# Nanobody mutations at a strand-and-loop site of a Streptomyces polyketide cyclase

A histidine projects from a loop of the target, a polyketide cyclase from Streptomyces, beside strands that carry an arginine, a glutamine and an aspartate. The binder is a nanobody directed at this surface. All structures and binding effects described here are computed, and none is measured.

Target sequence: MLGNHLAALNSGEADRIAADYAEDAIVVLPGKVVAGQEAIRDAFAENGAALPGARYATLSVTESSDLLLLEWQMDAHSVSVTDGIDTFLIYEGLIHRQTSRFTPVER

Starting nanobody: QVQLVESGGGLVQVGGSLRLSCVVSGSIFSEAIVGWYRQAPGKRREMVADIDDDGYINYAGSVKGRFTISRDNAKKTSYLQMNNVKPEDTGVYYCRLFFDYVYWGQGTQVTVSS

Predicted structure:
């Protein structure tokens, strides 16, 4: 599941990324909530446009039952993230709940 | 299995030149971001330069204009040309491959002497 999701992220195609989410999925970030598959698709489209050249790599995956923790890095043309951490709640191959935190650093 | 092997390190005089090479085994080289990082004693590892699969290049400000990164996809090799070296360039230089995971070489020592 997460390997396919990272491949979708690296495609930059918002519809492909959103297909990994349940229709009523919720993504929670510091100070922000993105609710529903359509809003999630729009957020990924906006994020991709803001980060030319973005590539995502896995640092680690830790899982128990339907709960997964992903640590990740991202390199884009002008920004990098070395401390990405997401938690996923996954049912029947779809993301239902996700949290995300990361610190972008200009390069 | 992905392996990264650096070569070309050694002793170089201030103002001199040195070329580092990193040979990568595995099929992912042409799709990866390839880079060079360095670490001086008592300091954290820092980015020196990288080049992505479309040819976009980043340099650390401290090396811009003096160092040149390049890649040869047919040979699966990354190069770091170090010109006009300074004492602060002394350290262990690591090859980095960024793709599905982040891969590191074992490092090659560069020592700049006056």

Numbering is sequential along each chain and follows no antibody scheme. Every mutation is in the nanobody, and each mutant is made from and compared with the best design so far, called the incumbent.

## 1. E31P+Y101D

Predicted affinity after E31P+Y101D stands far below that of the incumbent, here the starting design. Beforehand, E31 in CDR1 grazes target R55, and Y101 in CDR3 rests against target T58. The mutant has no reliable docking geometry. Proline restricts the backbone and aspartate replaces an aromatic ring with a charge, so either could be responsible.

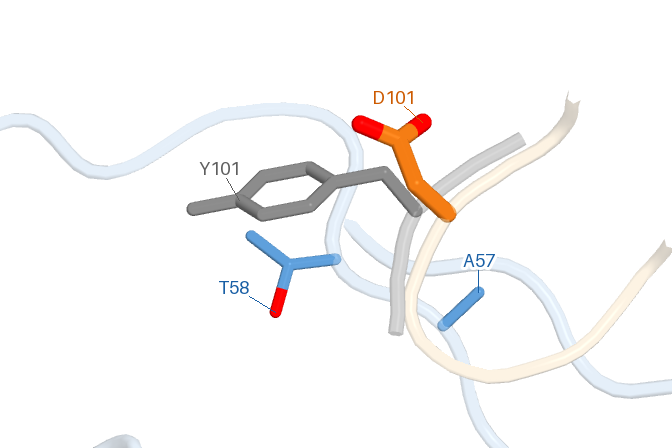
Y101D beside target A57 and T58, with the old side chain gray, the new one orange and target residues blue. Only one of the repeated predictions is pictured each time, with dashes for its possible hydrogen bonds; the text follows the consensus of the predictions, so the two can differ.

## 2. N58L+F99I

With N58L+F99I, the binder is predicted to underperform the incumbent by a wide margin. N58 in CDR2 hydrogen-bonds to the backbone of target H77 and lies against target R107, while F99 in CDR3 brushes target Y56 and A57. The mutant cannot be placed with confidence. Leucine's side chain cannot make that hydrogen bond, a plausible cost, although F99I may also contribute.

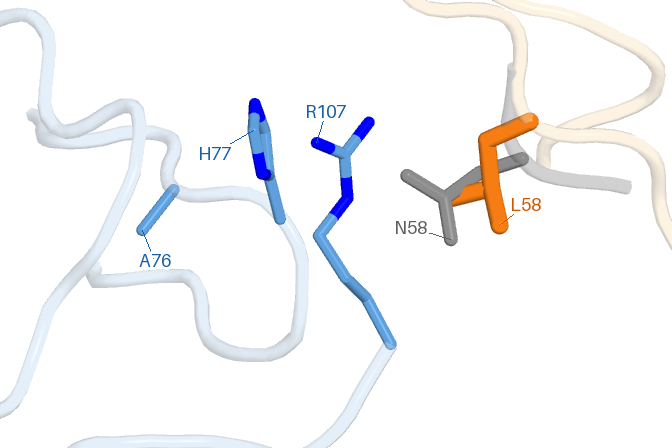
N58L with target A76, H77 and R107.

## 3. V102E

V102E is likely a wash for predicted binding, and it is not kept. The CDR3 valine only skims target A57, T58 and Q73, and glutamate stays similarly distant from A57 and Q73. Elsewhere, binder I33 and F99 gain packing while binder N58 and F98 lose some. In this background, the position seems peripheral enough to tolerate a charge.

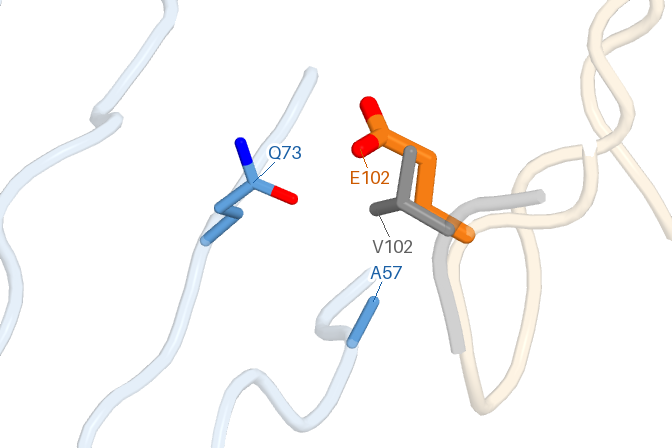
V102E with target A57 and Q73.

## 4. Y56D

Computed affinity after Y56D falls far below the incumbent's. The binder's Y56, in CDR2, leans on target H77, and without it no dependable complex emerges. Aspartate offers little surface to the histidine and adds charge to an already acidic loop. This single mutation suggests that the tyrosine is an important support.

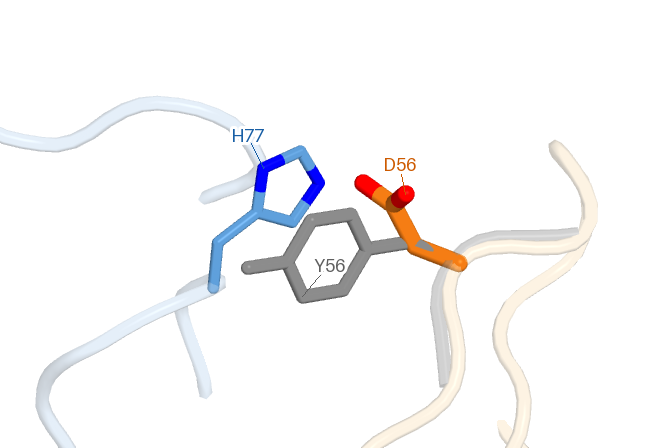
Y56D overlaid on the earlier design's pose, beside target H77.

## 5. D52S

The D52S binder is predicted to outperform the incumbent, and it takes its place. D52 in CDR2 hydrogen-bonds to target H77, whereas serine only grazes it. Binder D54 now bonds to the histidine instead. Binder I33 gains packing with target D75 and binder F99 with target R55, while binder N58 parts from target R107.

The original hydrogen bond is evidently replaceable. Thinning the cluster of aspartates at binder positions 50, 52, 53 and 54 may help the loop settle.

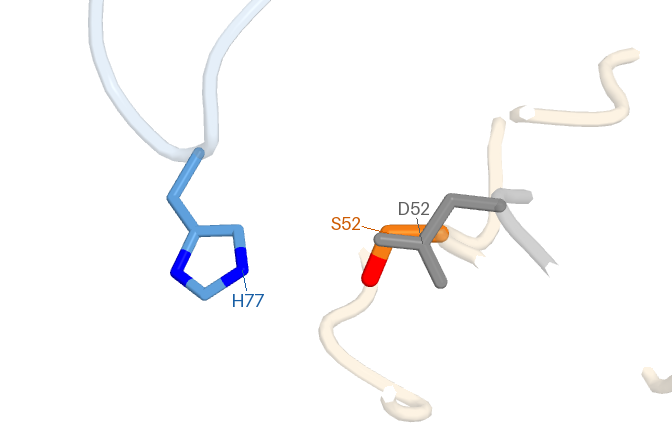
D52S beside target H77.

## 6. F98L+Y101H

F98L+Y101H is likely an improvement in predicted binding, and both mutations are carried forward. F98 in CDR3 spreads across target R55, A57, Q73, M74 and D75; the smaller leucine retains R55, A57 and D75. H101 lies against target T58 as the tyrosine did.

Binder R96 gains a hydrogen bond to target Q73, and binder N58 regains target R107. Target R55, however, loses its packing with binder I33 and its salt bridge with binder D53. Leucine may leave room for R96 to reach Q73, but this mutant cannot apportion the credit.

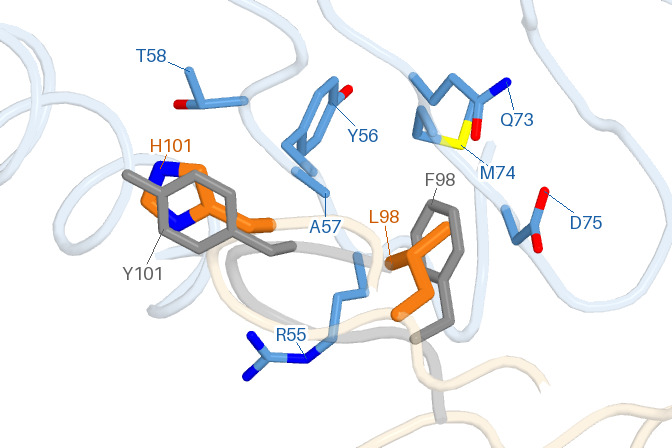
F98L+Y101H with target R55, Y56, A57, T58, Q73, M74 and D75.

## 7. S52H+V102E

Predicted affinity after S52H+V102E stands above that of the incumbent, which this mutant replaces. Where serine hardly reaches target H77, H52 fits against target A76 and H77 and hydrogen-bonds to target R107 and the backbone of target G53. Position 102 moves from target L59, which valine touches in this background, to target Q73. Binder I33 recovers target R55, and binder N58 loses target R107.

An imidazole ring can both pack and hydrogen-bond, which seems well suited to these loops. The two mutations arrive together, however, and V102E has been tested alone only in a different background.

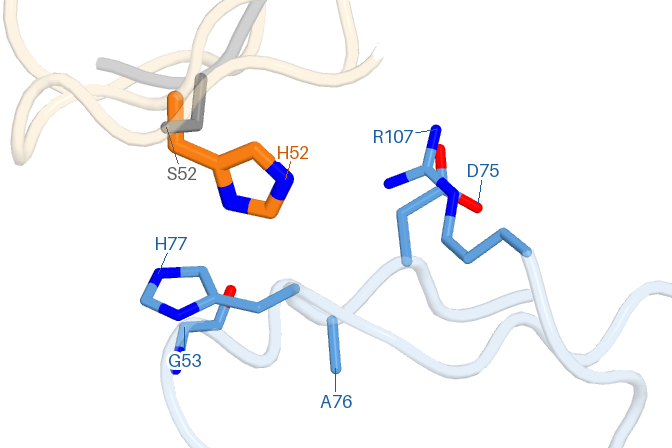
S52H with target G53, D75, A76, H77 and R107.

## 8. Y56N+D100H

With Y56N+D100H, the binder is expected to bind far more weakly than the incumbent. Binder Y56 covers target H77, and D100 in CDR3 forms a backbone-to-backbone hydrogen bond with target T58. The mutant's placement is uncertain. Histidine could in principle keep a backbone bond, so the lost tyrosine is the readier explanation, consistent with Y56D. A cost from the bulkier residue at 100 is not excluded.

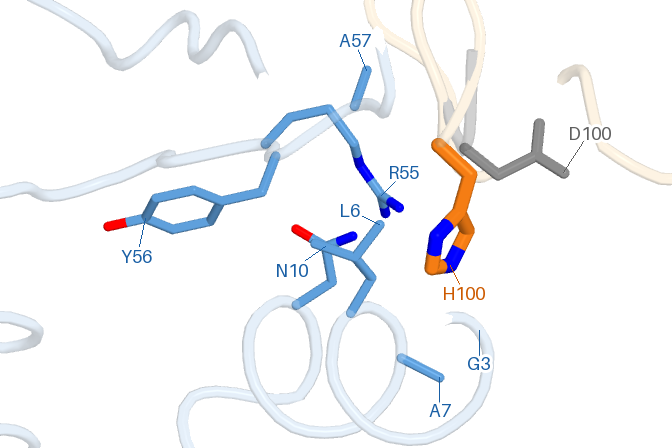
D100H overlaid on the earlier design's pose, with target G3, L6, A7, N10, R55, Y56 and A57.

## 9. I33V+R96Q

I33V+R96Q is likely a major setback for predicted binding. I33 in CDR1 sits against target R55 and D75, while R96 in CDR3 forms a salt bridge with D75 and a hydrogen bond to target Q73. No credible pose remains. Glutamine cannot balance the aspartate's charge, and valine shortens the neighbouring packing, so both mutations may weaken the same patch.

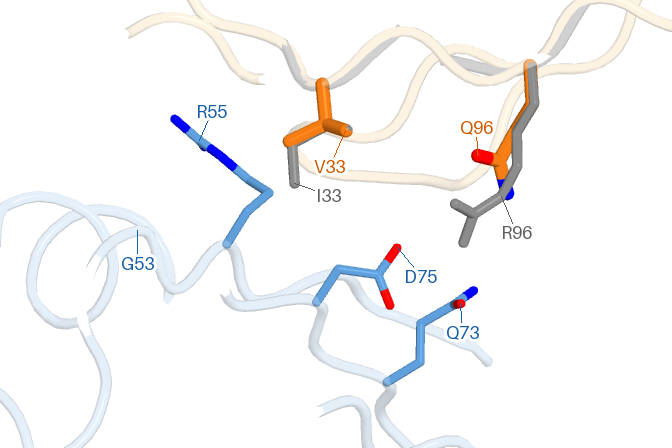
I33V+R96Q overlaid on the earlier design's pose, with target G53, R55, Q73 and D75.

## 10. E31R+F99W

Modelled affinity after E31R+F99W stands below the incumbent's. The backbone of binder E31 hydrogen-bonds to target R55, but R31 makes only glancing contact. W99 lies against R55 just as phenylalanine does. The lost bond and a new positive charge near the target arginine could explain the decline, although the larger ring is not tested separately.

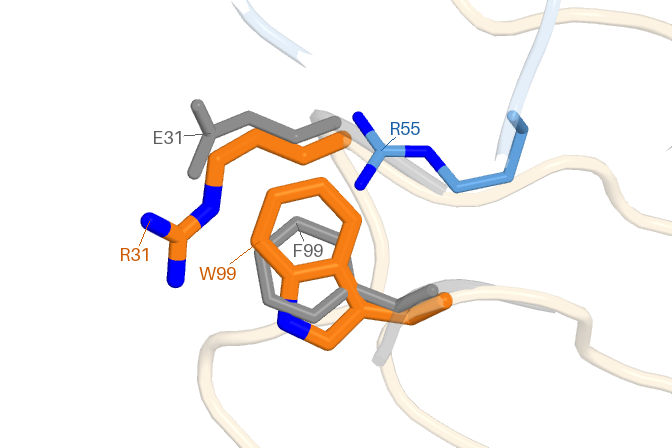
E31R+F99W beside target R55.

## 11. F99Y

The F99Y binder is predicted to perform much like the incumbent, so phenylalanine stays. Both rings rest on target R55, a common pairing of aromatic and arginine side chains. The added hydroxyl finds no evident partner.

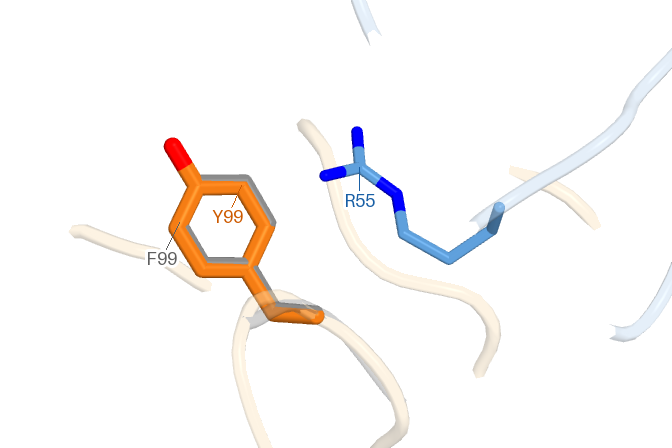
F99Y beside target R55.

## 12. L98I

L98I is likely a large setback for predicted affinity. In the incumbent, L98 touches target R55, A57, Q73 and D75, whereas isoleucine keeps only R55. The two residues are equal in size and similarly hydrophobic, which points to shape. Isoleucine branches next to the backbone and apparently cannot fill the space that leucine reaches.

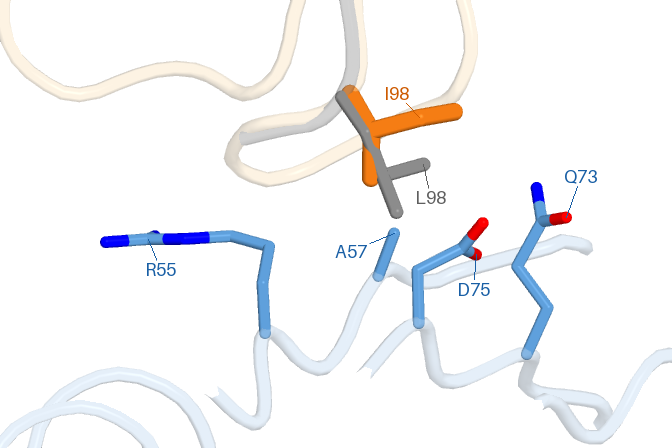
L98I with target R55, A57, Q73 and D75.

## 13. H52N+L98Y

Predicted affinity after H52N+L98Y lies far below that of the incumbent. H52 links target G53, A76, H77 and R107, and L98 sits on the adjacent strands. The mutant finds no trustworthy binding mode. Asparagine lacks the ring's reach and surface, and tyrosine may crowd the leucine's site, but their effects cannot be separated.

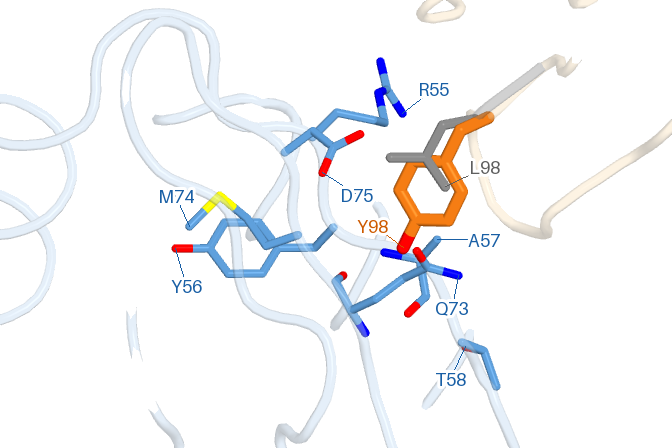
L98Y overlaid on the earlier design's pose, with target R55, Y56, A57, T58, Q73, M74 and D75.

## 14. E31D+E102V

With E31D+E102V, the binder is predicted to underperform the incumbent. D31 loses the backbone hydrogen bond that E31 makes to target R55, and V102 returns from target Q73 to target L59. Binder H52 loses its bond to target G53 and binder L98 its contact with Q73, while binder N58 regains target R107.

Aspartate preserves the charge at 31, so charge alone does not appear to secure the bond to R55. Either mutation could have shifted the fit.

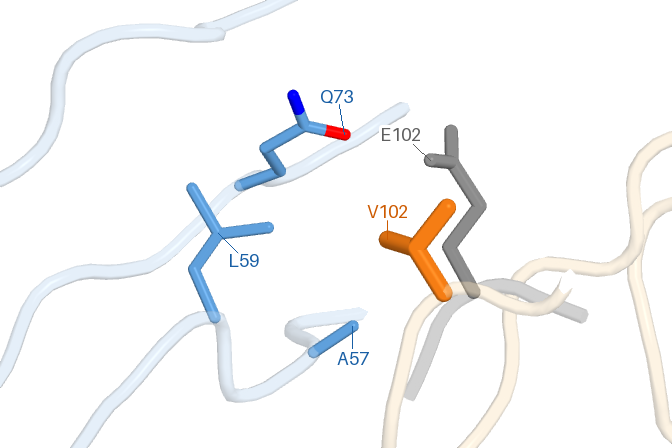
E102V with target A57, L59 and Q73.

## 15. H52N+F99M

H52N+F99M is likely a severe setback for predicted binding. It removes both the histidine that engages the target's loops and the ring that covers target R55, and the complex can no longer be modelled reliably. Both mutants containing H52N fare this way, which casts suspicion on asparagine, though each carries a second mutation.

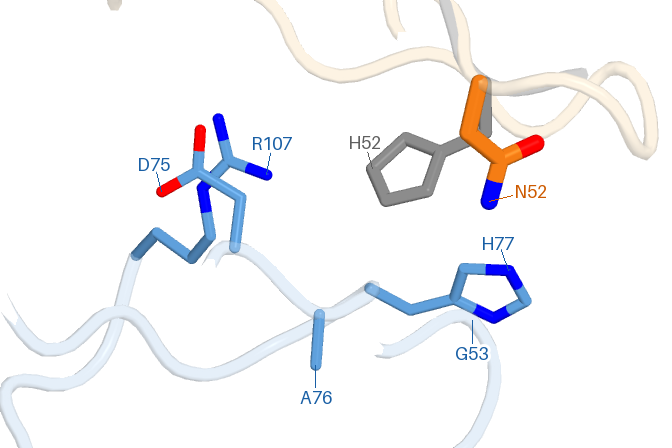
H52N overlaid on the earlier design's pose, with target G53, D75, A76, H77 and R107.

## 16. Y56S+H101N

Expected affinity after Y56S+H101N stands far below the incumbent's. Binder Y56 and H101 lie against target H77 and T58, respectively, and with small polar residues in their places the pose is unresolved. The result matches the other replacements of the tyrosine, so it says little about H101N itself.

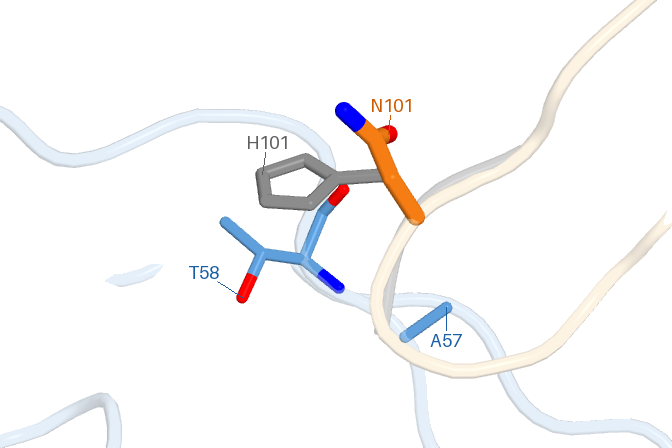
H101N overlaid on the earlier design's pose, with target A57 and T58.

## 17. L98F

The L98F binder is predicted to underperform the incumbent. Phenylalanine keeps leucine's contacts with target R55, A57, Q73 and D75 and adds target M74. Yet binder E31 loses its hydrogen bond to R55, binder I33 its packing with R55, and binder H52 its bond to target G53.

The larger ring seems to gain local contact at its neighbours' expense. This reversion isolates a preference for leucine, at least in the present background.

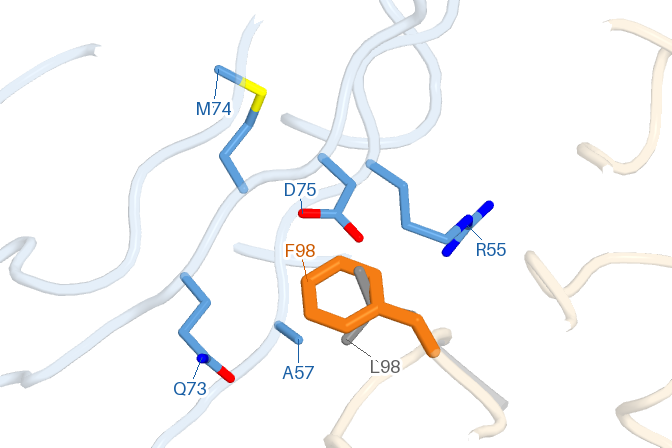
L98F with target R55, A57, Q73, M74 and D75.

## The resulting design

The best design overall is mutant 7, which carries D52H+F98L+Y101H+V102E relative to the start. Its predicted binding is far better than the starting nanobody's, and its interface is modelled with confidence.

Final nanobody: QVQLVESGGGLVQVGGSLRLSCVVSGSIFSEAIVGWYRQAPGKRREMVADIHDDGYINYAGSVKGRFTISRDNAKKTSYLQMNNVKPEDTGVYYCRLLFDHEYWGQGTQVTVSS

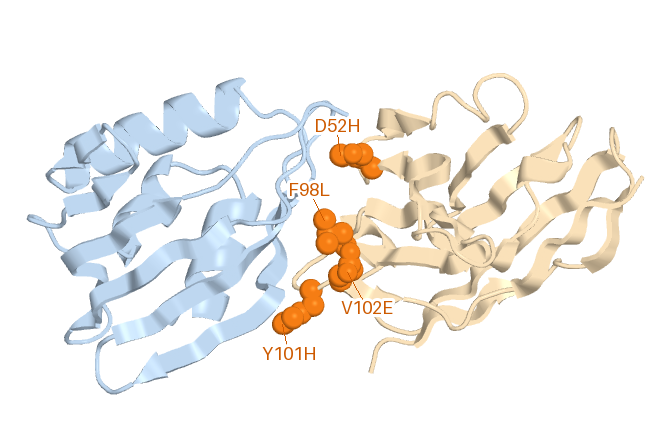
The whole final complex, with the target pale blue, the binder pale orange and side chains that differ from the start as orange spheres.

## What the predictions favor at this site

Around target H77, the predictions favor rings supported by hydrogen bonds. Binder Y56 covers the histidine, and every mutant with a small polar residue there fares much worse. Binder H52 both packs and bonds within the target's loops, while binder D54 and N58 hydrogen-bond to H77 and binder D50 pairs with target R107.

On the strands, the clearest preference is for leucine at binder position 98, where phenylalanine is worse and isoleucine much worse. Beside it, binder R96 supplies a positive charge for target D75 and a hydrogen bond for target Q73. Target R55 is met by binder I33, the backbone of binder E31 and a ring at 99, either phenylalanine or tyrosine. Binder D100 and H101 hold target T58, and binder E102 touches Q73, though their individual contributions are uncertain.

The best-supported changes to avoid are shrinking binder Y56 and placing isoleucine or an aromatic ring at 98. Asparagine at 52, leucine at 58 and replacements of E31, I33 or R96 also accompany weaker predicted binding, but only in double mutants. Throughout, the predictions favor side chains that fit together with their neighbours over those that simply touch more of the target.